The target is a bacterial protein, Transcription regulator BetR N-terminal domain-containing protein: MNTTLLKSQIILSNKRIPEIANELGISKSAFYRKLRGDSEFTRQEISKIINLLNLSVETAMAIFFNEKVSNKTLN

The starting binder is an antibody Fv: VH: QVQLVQSGAEVKKPGASVKVSCKAFGYTFTDYLIHWVRQAPGQGLEWVGWIAAESGKTNYAQKFQGRVTMTRDTSISTAYMELSRLRSDDTAVYYCARSDVDDPRFDIWGQGTMVTVSS VL: DIQMTQSPSSVSASVGDRVTIACRASESLFNPVNWYQQRPGKAPQLLIYATSKLASGVPSRFSGSGSGTDFTLTINSLQPEDFATYYCQQWDYGYITFGGGTKLEIK

Structure prediction before any mutation:
Amino acid sequence: MNTTLLKSQIILSNKRIPEIANELGISKSAFYRKLRGDSEFTRQEISKIINLLNLSVETAMAIFFNEKVSNKTLN
Amino acid sequence: QVQLVQSGAEVKKPGASVKVSCKAFGYTFTDYLIHWVRQAPGQGLEWVGWIAAESGKTNYAQKFQGRVTMTRDTSISTAYMELSRLRSDDTAVYYCARSDVDDPRFDIWGQGTMVTVSS
Amino acid sequence: DIQMTQSPSSVSASVGDRVTIACRASESLFNPVNWYQQRPGKAPQLLIYATSKLASGVPSRFSGSGSGTDFTLTINSLQPEDFATYYCQQWDYGYITFGGGTKLEIK
């Protein structure tokens, strides 16, 4: 998982971590463990993140499947 | 040399607006966030908000929501902060500072712009 | 919102002293804390990032540590140029909060 890119997309989304965690059905602590890489996001959690952050296909691939990201995906 | 250069000091009356500029030099402006941080005389630092230089997306501290507008002009590598309906307690030095998009550490600061609000 | 409480608000010390400045978060932090130094009449400067890493050009007499709610900045063997105000800073995606500051004065 490209953690740097996910962190930037969260910051750019203006969403609060408790809001994101609540939408995933997990605690704030659990969300941070997954963001740190101490545990993995499930496929269902990844799908919810993509929708919640309104990620493009390109950006989602870059975050969760280690695809290269162009500067355009940071818009 | 990487730097941020801000516009000069302003004196305003209550109820007016002020617009401060922050011009970037020596780095790719669009790769970073520009934050605005203010400091009232004798007081601590207070975060106002940020603008993403590439997209123009903004995030404002709740206290300033509805009174602050942050913009940028990428063609001249310049960020702006406008604060409206000024009151005397808006008297402060206003700093711009940059950070990486994924890591809000402020490694480069502007010199500050004194804004004085007095009747 | 996460509040950062710095203590002490001011401290008087002599050149050569060791000083410790504390910063306490209102809830356990999951992101590291940054520290800034501000000399009188100057903009703040990044001093420590990622809780314990020295920014470029910062002397090794500065150190940072902490986790959870409790973070410290330590200055060993104070020098004349260290008399300044120090701020801690946290971030939680979407919000940035500074501590109230600690003014370090010459005794």

Binder residues carry H: or L: for the heavy or light chain, target residues have no prefix, and numbering is sequential along each chain. The site combines hydrophobic helix surfaces, a loop and several positive charges. Initially, H:Trp50, H:Val101 and H:Pro104 gather around Ile11 and Leu12, while H:Thr58 and H:Asn59 meet the loop at Asn14. L:Tyr93 lies against a patch that includes Ile10, Ile17 and Tyr32, and light-chain acids pair with Arg16 and Lys28.

Every structure and binding outcome here is a computational prediction, not a measurement. Each candidate is made from the template, meaning the best design so far, and compared with it.

What is the binding verdict on H:Asp102Leu?

Result: Indifferent, with no real change predicted, so the template stays. In CDR-H3, the aspartate rests against Thr4, Lys7 and Ser8, and leucine keeps only the latter pair. L:Tyr95 gains a hydrogen bond to the Asn14 backbone, but H:Val101 loses Ser8 and Leu12, and L:Phe30 loses Lys28. Gains and losses may cancel.

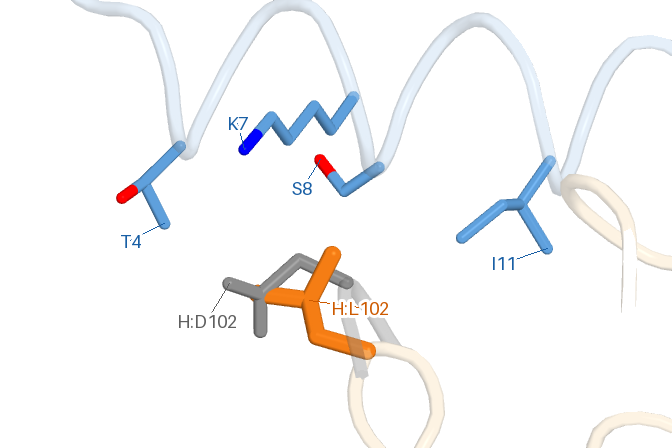
H:Asp102Leu beside Thr4, Lys7, Ser8 and Ile11, with the old side chain gray, the new one orange and target residues blue. These views use one predicted model apiece and draw its polar contacts as dashes; the discussion ignores those that don't recur across predictions.

If the template acquires H:Asn59Ile and H:Val101Ser, which way does binding move?

Result: Sharply downward in the prediction. In the template, H:Asn59 in CDR-H2 touches Asn14, and H:Val101 in CDR-H3 touches Ser8 and Leu12. The candidate cannot be placed reliably on the target. Losing a polar partner for Asn14 or hydrophobic cover for Leu12 could be responsible, but the effects are not separated.

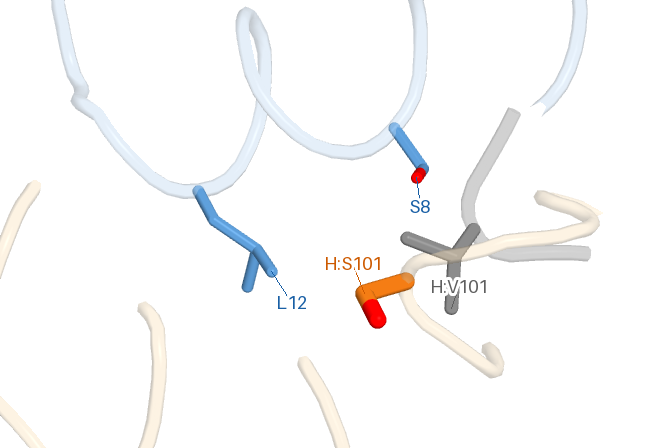
H:Val101Ser with target residues Ser8 and Leu12.

Do H:Asp100Leu and H:Asp102Ala make a better, worse or equivalent binder?

Result: A better predicted binder, which becomes the template. Neither residue at H:100 holds a steady target contact, and alanine only grazes the helix where H:Asp102 rested. H:Val101 gains Ile11 and L:Tyr95 hydrogen-bonds to the Asn14 backbone, while L:Phe30 and L:Asp92 lose Lys28. A less charged CDR-H3 may settle better beside the hydrophobic helix face, though neither change can take sole credit.

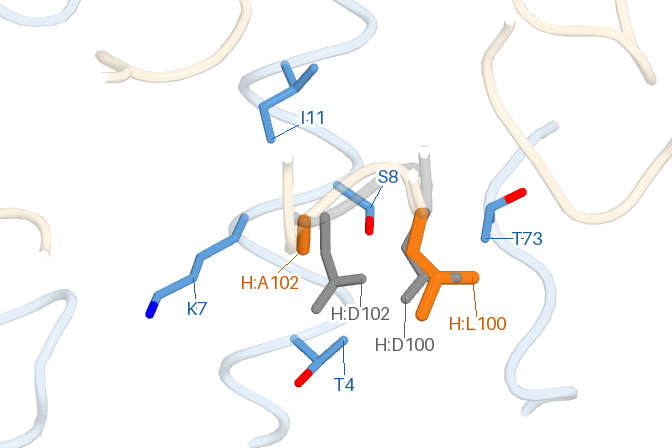
H:Asp102Ala and H:Asp100Leu with target residues Thr4, Lys7, Ser8, Ile11 and Thr73.

For binding, is H:Leu33Glu an upgrade or a downgrade?

Result: A large predicted downgrade. This CDR-H1 leucine has no steady contact with the target, yet glutamate leaves no dependable model of the complex. Direct contacts do not explain the loss, although a charge may be poorly tolerated near Ile11 and Leu12.

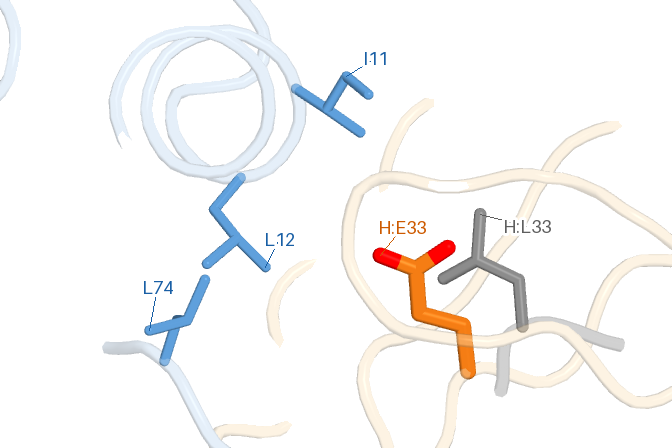
H:Leu33Glu with target residues Ile11, Leu12 and Leu74.

Would a candidate with H:Asn59Gln and L:Tyr93Gln be preferred over the template?

Result: No, the template is predicted to bind better. H:Gln59 hydrogen-bonds to Asn14, which the asparagine simply touched. In CDR-L3, L:Tyr93 spans Lys7, Ile10, Ile11, Ile17, Tyr32 and Leu35, whereas glutamine lies against Arg16 and Ile17 and bonds to the Ile17 backbone. The L:Tyr95 bond to Asn14 also goes. Uncovering the hydrophobic patch is a plausible cost, though the changes are not isolated.

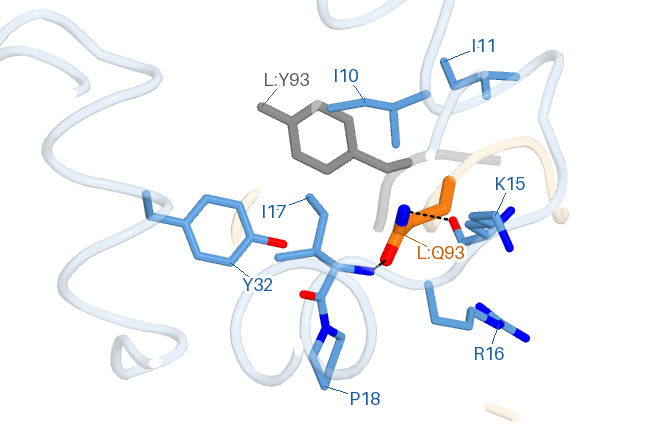
L:Tyr93Gln with target residues including Ile10, Ile11, Arg16, Ile17 and Tyr32.

What is the verdict on L:Glu27Trp together with L:Tyr93Ile?

Result: Strongly unfavorable, with much weaker binding expected. The changes remove the CDR-L1 acid that pairs with Lys28 and the ring that covers the Ile17 patch, and no trustworthy bound arrangement emerges. The lost charge, the added bulk or a poor fit of the branched isoleucine could each contribute.

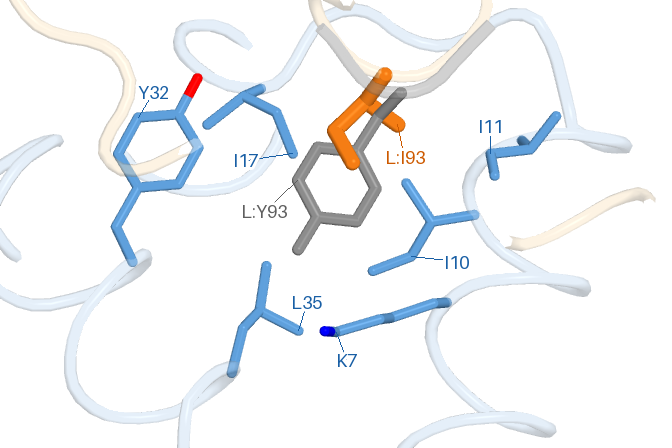
L:Tyr93Ile laid onto the template's pose, with target residues Lys7, Ile10, Ile11, Ile17, Tyr32 and Leu35.

Suppose the template takes on H:Ser55Tyr: where does binding go?

Result: Probably nowhere, as the prediction stays flat. The CDR-H2 serine has no lasting target contact, while tyrosine reaches Asn75 at the target's C-terminus. Chain ends are often mobile, so touching one may be worth little. Serine stays.

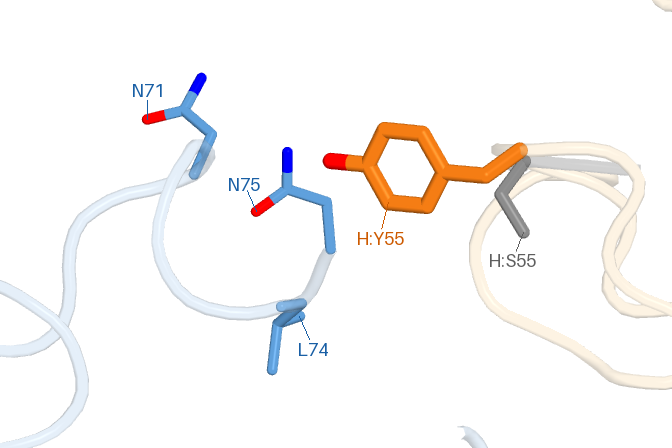
H:Ser55Tyr with target residues Asn71, Leu74 and Asn75.

How does L:Asp92Tyr with L:Tyr93Glu rate: better, worse or equivalent?

Result: A worse binder, as modelled. L:Asp92 hydrogen-bonds to Tyr32, which its replacement only brushes. L:Glu93 gives up most of the hydrophobic patch, bonding to the Ile17 backbone and forming a salt bridge with Arg16. Meanwhile L:Asp1 loses its own bridge to Arg16 and L:Tyr95 its bond to Asn14, so the new polar contacts seem to replace old ones without making up for the lost packing.

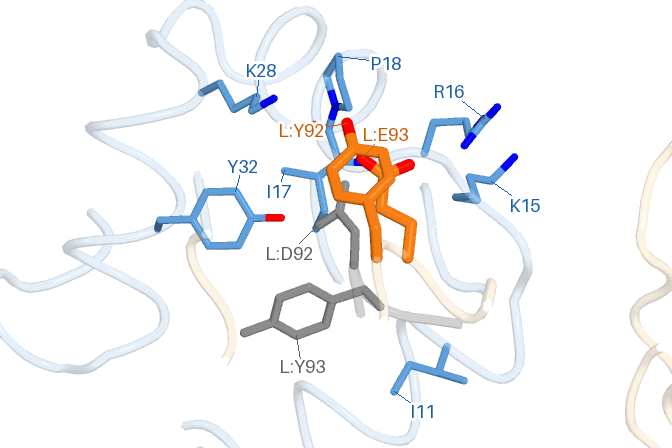
L:Tyr93Glu and L:Asp92Tyr with target residues including Arg16, Ile17, Pro18, Lys28 and Tyr32.

Is the pairing of L:Asn31Val and L:Asp92Trp an upgrade or a downgrade?

Result: A steep downgrade in computed binding. L:Asn31 in CDR-L1 has no steady target partner in this template, but L:Asp92 supplies the hydrogen bond to Tyr32. The candidate's position on the target is uncertain. Replacing that small acid with a large ring is the likelier cause, though this pair alone cannot show it.

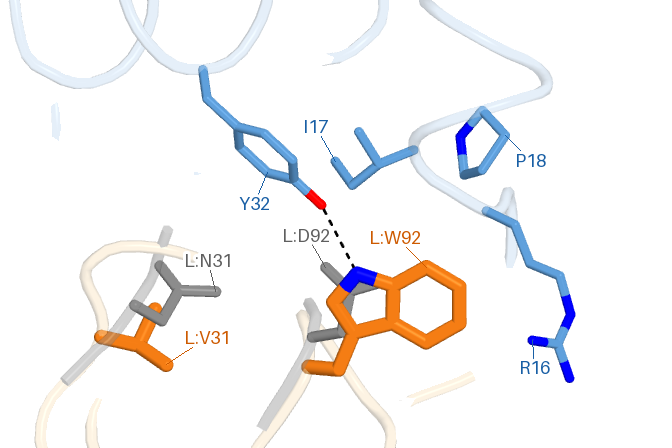
L:Asp92Trp and L:Asn31Val with target residues Arg16, Ile17, Pro18 and Tyr32.

Would L:Asp92Ile be preferred for engaging the target?

Result: No, the template is expected to bind far better. Isoleucine's side chain cannot hydrogen-bond to Tyr32, and this change alone leaves the complex without a reliable arrangement. The position appears to need the aspartate's polarity, charge or compact shape.

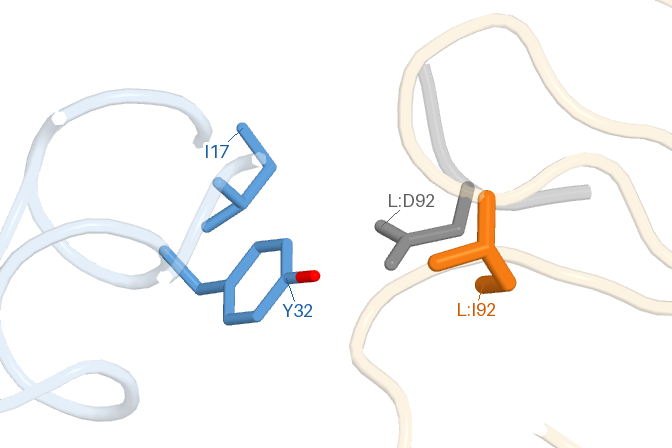
L:Asp92Ile laid onto the template's pose, with target residues Ile17 and Tyr32.

What is the binding verdict on H:Leu100Tyr?

Result: Indifferent, with predicted binding about the same. Neither leucine nor tyrosine engages the target steadily from this CDR-H3 position, which may be why an aliphatic chain and an aromatic ring serve equally well. The template keeps leucine.

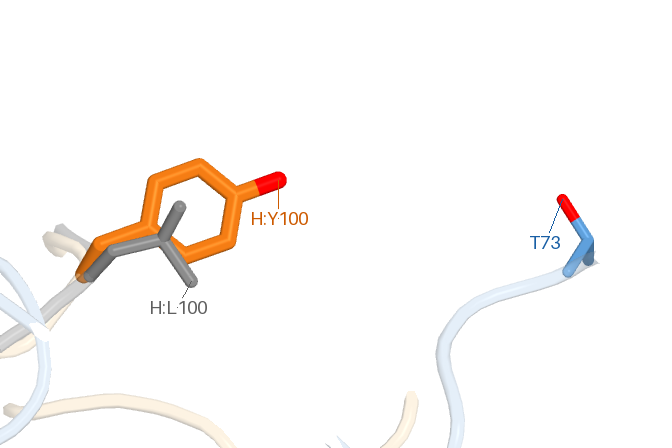
H:Leu100Tyr with target residue Thr73.

If the template acquires only L:Asp92Trp, which way does binding move?

Result: Far downward, according to the prediction. The carboxylate that bonds to Tyr32 is gone, and again no convincing complex forms. Tryptophan is thus enough to do the damage without L:Asn31Val, supporting the inference that larger hydrophobic groups do not suit this spot.

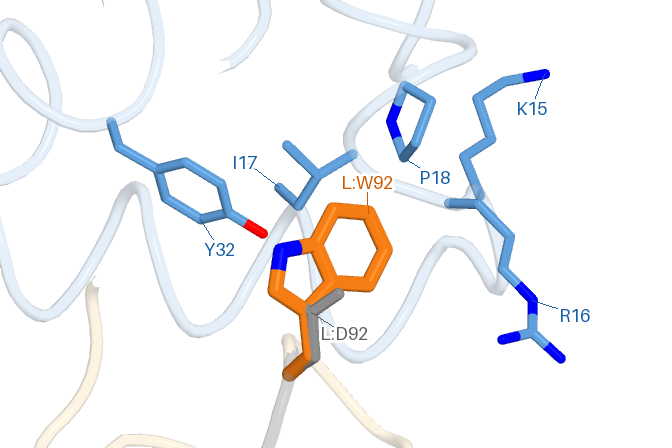
L:Asp92Trp laid onto the template's pose, with target residues Lys15, Arg16, Ile17, Pro18 and Tyr32.

Does L:Trp91Asp give a better, worse or equivalent binder?

Result: A better predicted binder, and the new template. The CDR-L3 tryptophan makes no steady target contact, whereas aspartate forms a salt bridge with Lys7. H:Ala102 also settles against Lys7 and Ser8, with a backbone hydrogen bond to Lys7. L:Phe30 loses Ser29 and L:Tyr93 loses Ile11, but giving the lysine a countercharge appears to outweigh those losses.

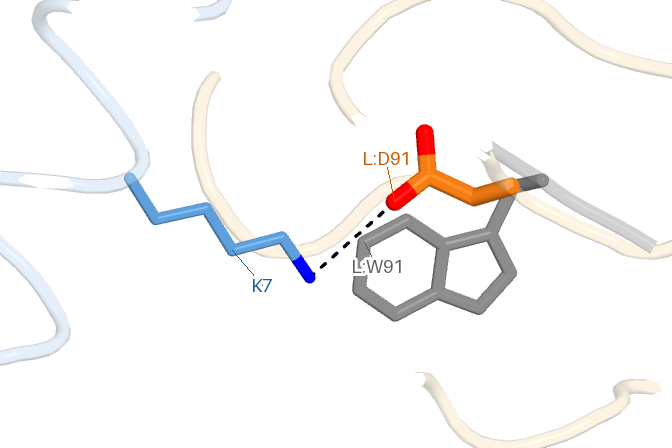
L:Trp91Asp with target residue Lys7.

Is L:Glu27Gln an upgrade or a downgrade?

Result: Neither, since it is modelled as a sideways move. The salt bridge to Lys28 becomes a hydrogen bond from a neutral side chain of similar length. A polar partner seems sufficient here, and the template keeps glutamate.

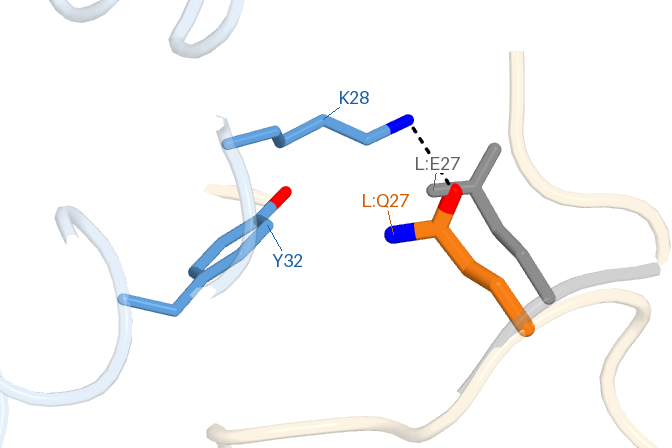
L:Glu27Gln with target residues Lys28 and Tyr32.

Would L:Asn31Asp be preferred over the template?

Result: No, neither is predicted to bind better. In the current template L:Asn31 hydrogen-bonds to Lys7. Aspartate turns this into a salt bridge, and L:Tyr93 regains Ile11. With L:Asp91 already paired to that lysine, another acid may add little, and the change is not kept.

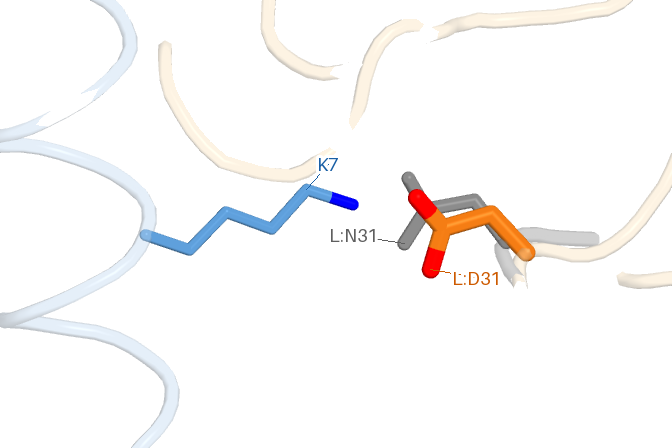
L:Asn31Asp with target residue Lys7.

What is the verdict on L:Phe30Gly combined with L:Tyr93Leu?

Result: Indifferent in computed binding, so the template stands. Glycine only skims Tyr32 and Arg36, where the CDR-L1 phenylalanine rested. Leucine keeps most of the tyrosine's patch, losing Leu35 and adding Ile11. L:Asp92 regains its bridge to Lys28, while H:Ala102 loses its hold on Lys7 and Ser8. Leucine plausibly preserves enough hydrophobic cover, at least in this combination.

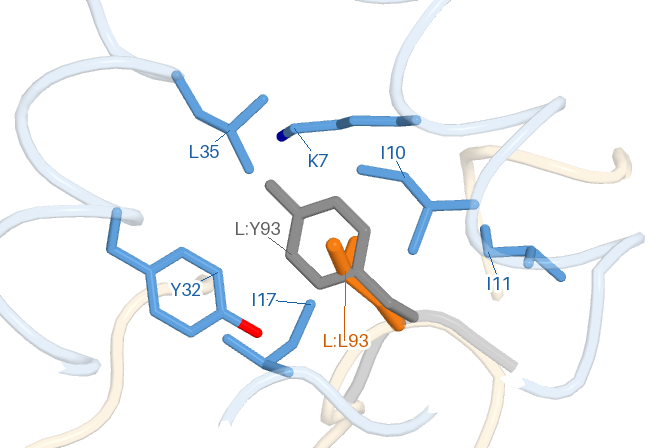
L:Tyr93Leu with target residues Lys7, Ile10, Ile11, Ile17, Tyr32 and Leu35.

Suppose the template takes on H:Val101Glu: where does binding go?

Result: Downward, the prediction suggests. Valine fits against Ser8, Ile11 and Leu12, while glutamate retains only Leu12. A new contact between H:Ala102 and Thr4 does not compensate. A charged side chain is probably a poor match for this largely nonpolar helix face.

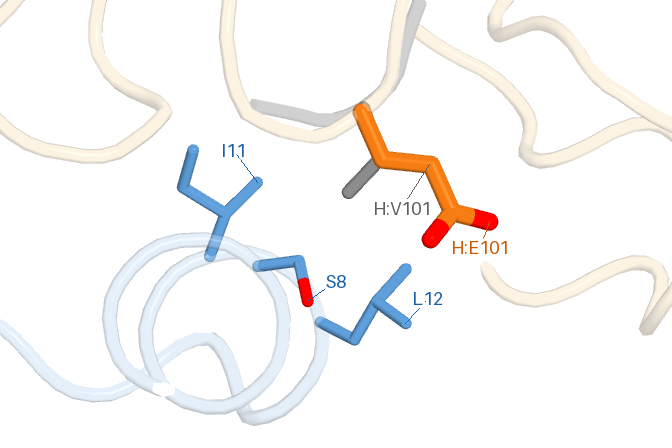
H:Val101Glu with target residues Ser8, Ile11 and Leu12.

How does L:Tyr95Leu rate: better, worse or equivalent?

Result: Equivalent in predicted binding. Leucine still lies along Arg16 but lacks the CDR-L3 tyrosine's hydrogen bond to the Asn14 backbone, which suggests that this bond contributes little. Tyrosine stays.

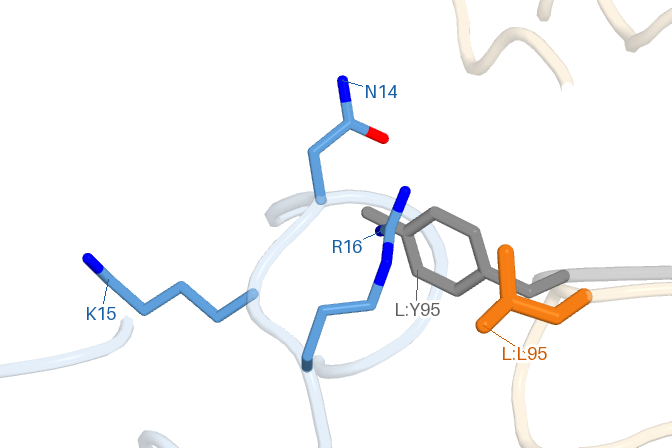
L:Tyr95Leu with target residues Asn14, Lys15 and Arg16.

The best design overall carries H:Asp100Leu, H:Asp102Ala and L:Trp91Asp. It is predicted to bind far better than the start, with moderate confidence in the modelled interface.

Its sequence is: VH: QVQLVQSGAEVKKPGASVKVSCKAFGYTFTDYLIHWVRQAPGQGLEWVGWIAAESGKTNYAQKFQGRVTMTRDTSISTAYMELSRLRSDDTAVYYCARSLVADPRFDIWGQGTMVTVSS VL: DIQMTQSPSSVSASVGDRVTIACRASESLFNPVNWYQQRPGKAPQLLIYATSKLASGVPSRFSGSGSGTDFTLTINSLQPEDFATYYCQQDDYGYITFGGGTKLEIK

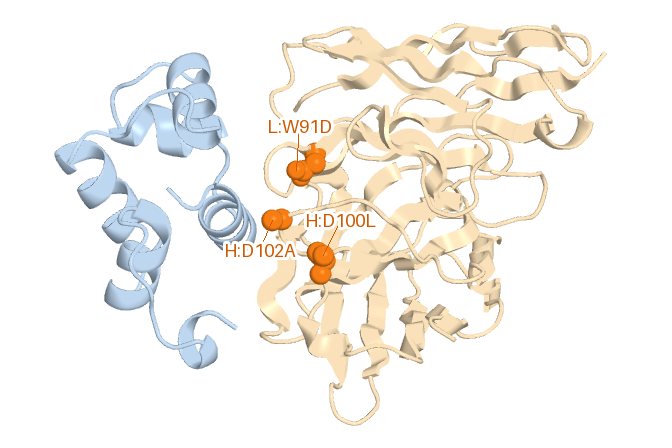
The whole final complex, with the target pale blue, the binder pale orange and the side chains that differ from the start as orange spheres.

What, then, does this target want from a binder?

The predictions favor hydrophobic cover with well-placed polar partners around it. H:Trp50 and the small, nonpolar H:Val101 cover Ile11 and Leu12. L:Tyr93 covers Ile10, Ile17, Tyr32 and Leu35. Leucine appears able to stand in for it, while candidates with glutamine, glutamate or isoleucine there fare worse, although each of these replacements comes with a second change.

Among polar contacts, the predictions favor aspartate at L:91 for Lys7 and aspartate at L:92 for Tyr32. They also favor a CDR-H3 that combines an uncharged H:100 with alanine at H:102, close against Lys7 and Ser8. H:Thr58 and H:Asn59 at Asn14, L:Asp1 at Arg16 and L:Phe30 at Tyr32 and Arg36 round out the interface, though their individual worth is untested. There is latitude for glutamate or glutamine at L:27, asparagine or aspartate at L:31, and tyrosine or leucine at L:95.

The predictions argue against glutamate at H:33 or H:101 and against larger hydrophobic residues at L:92. They show no clear benefit from another acid at Lys7 or from reaching the target's C-terminus.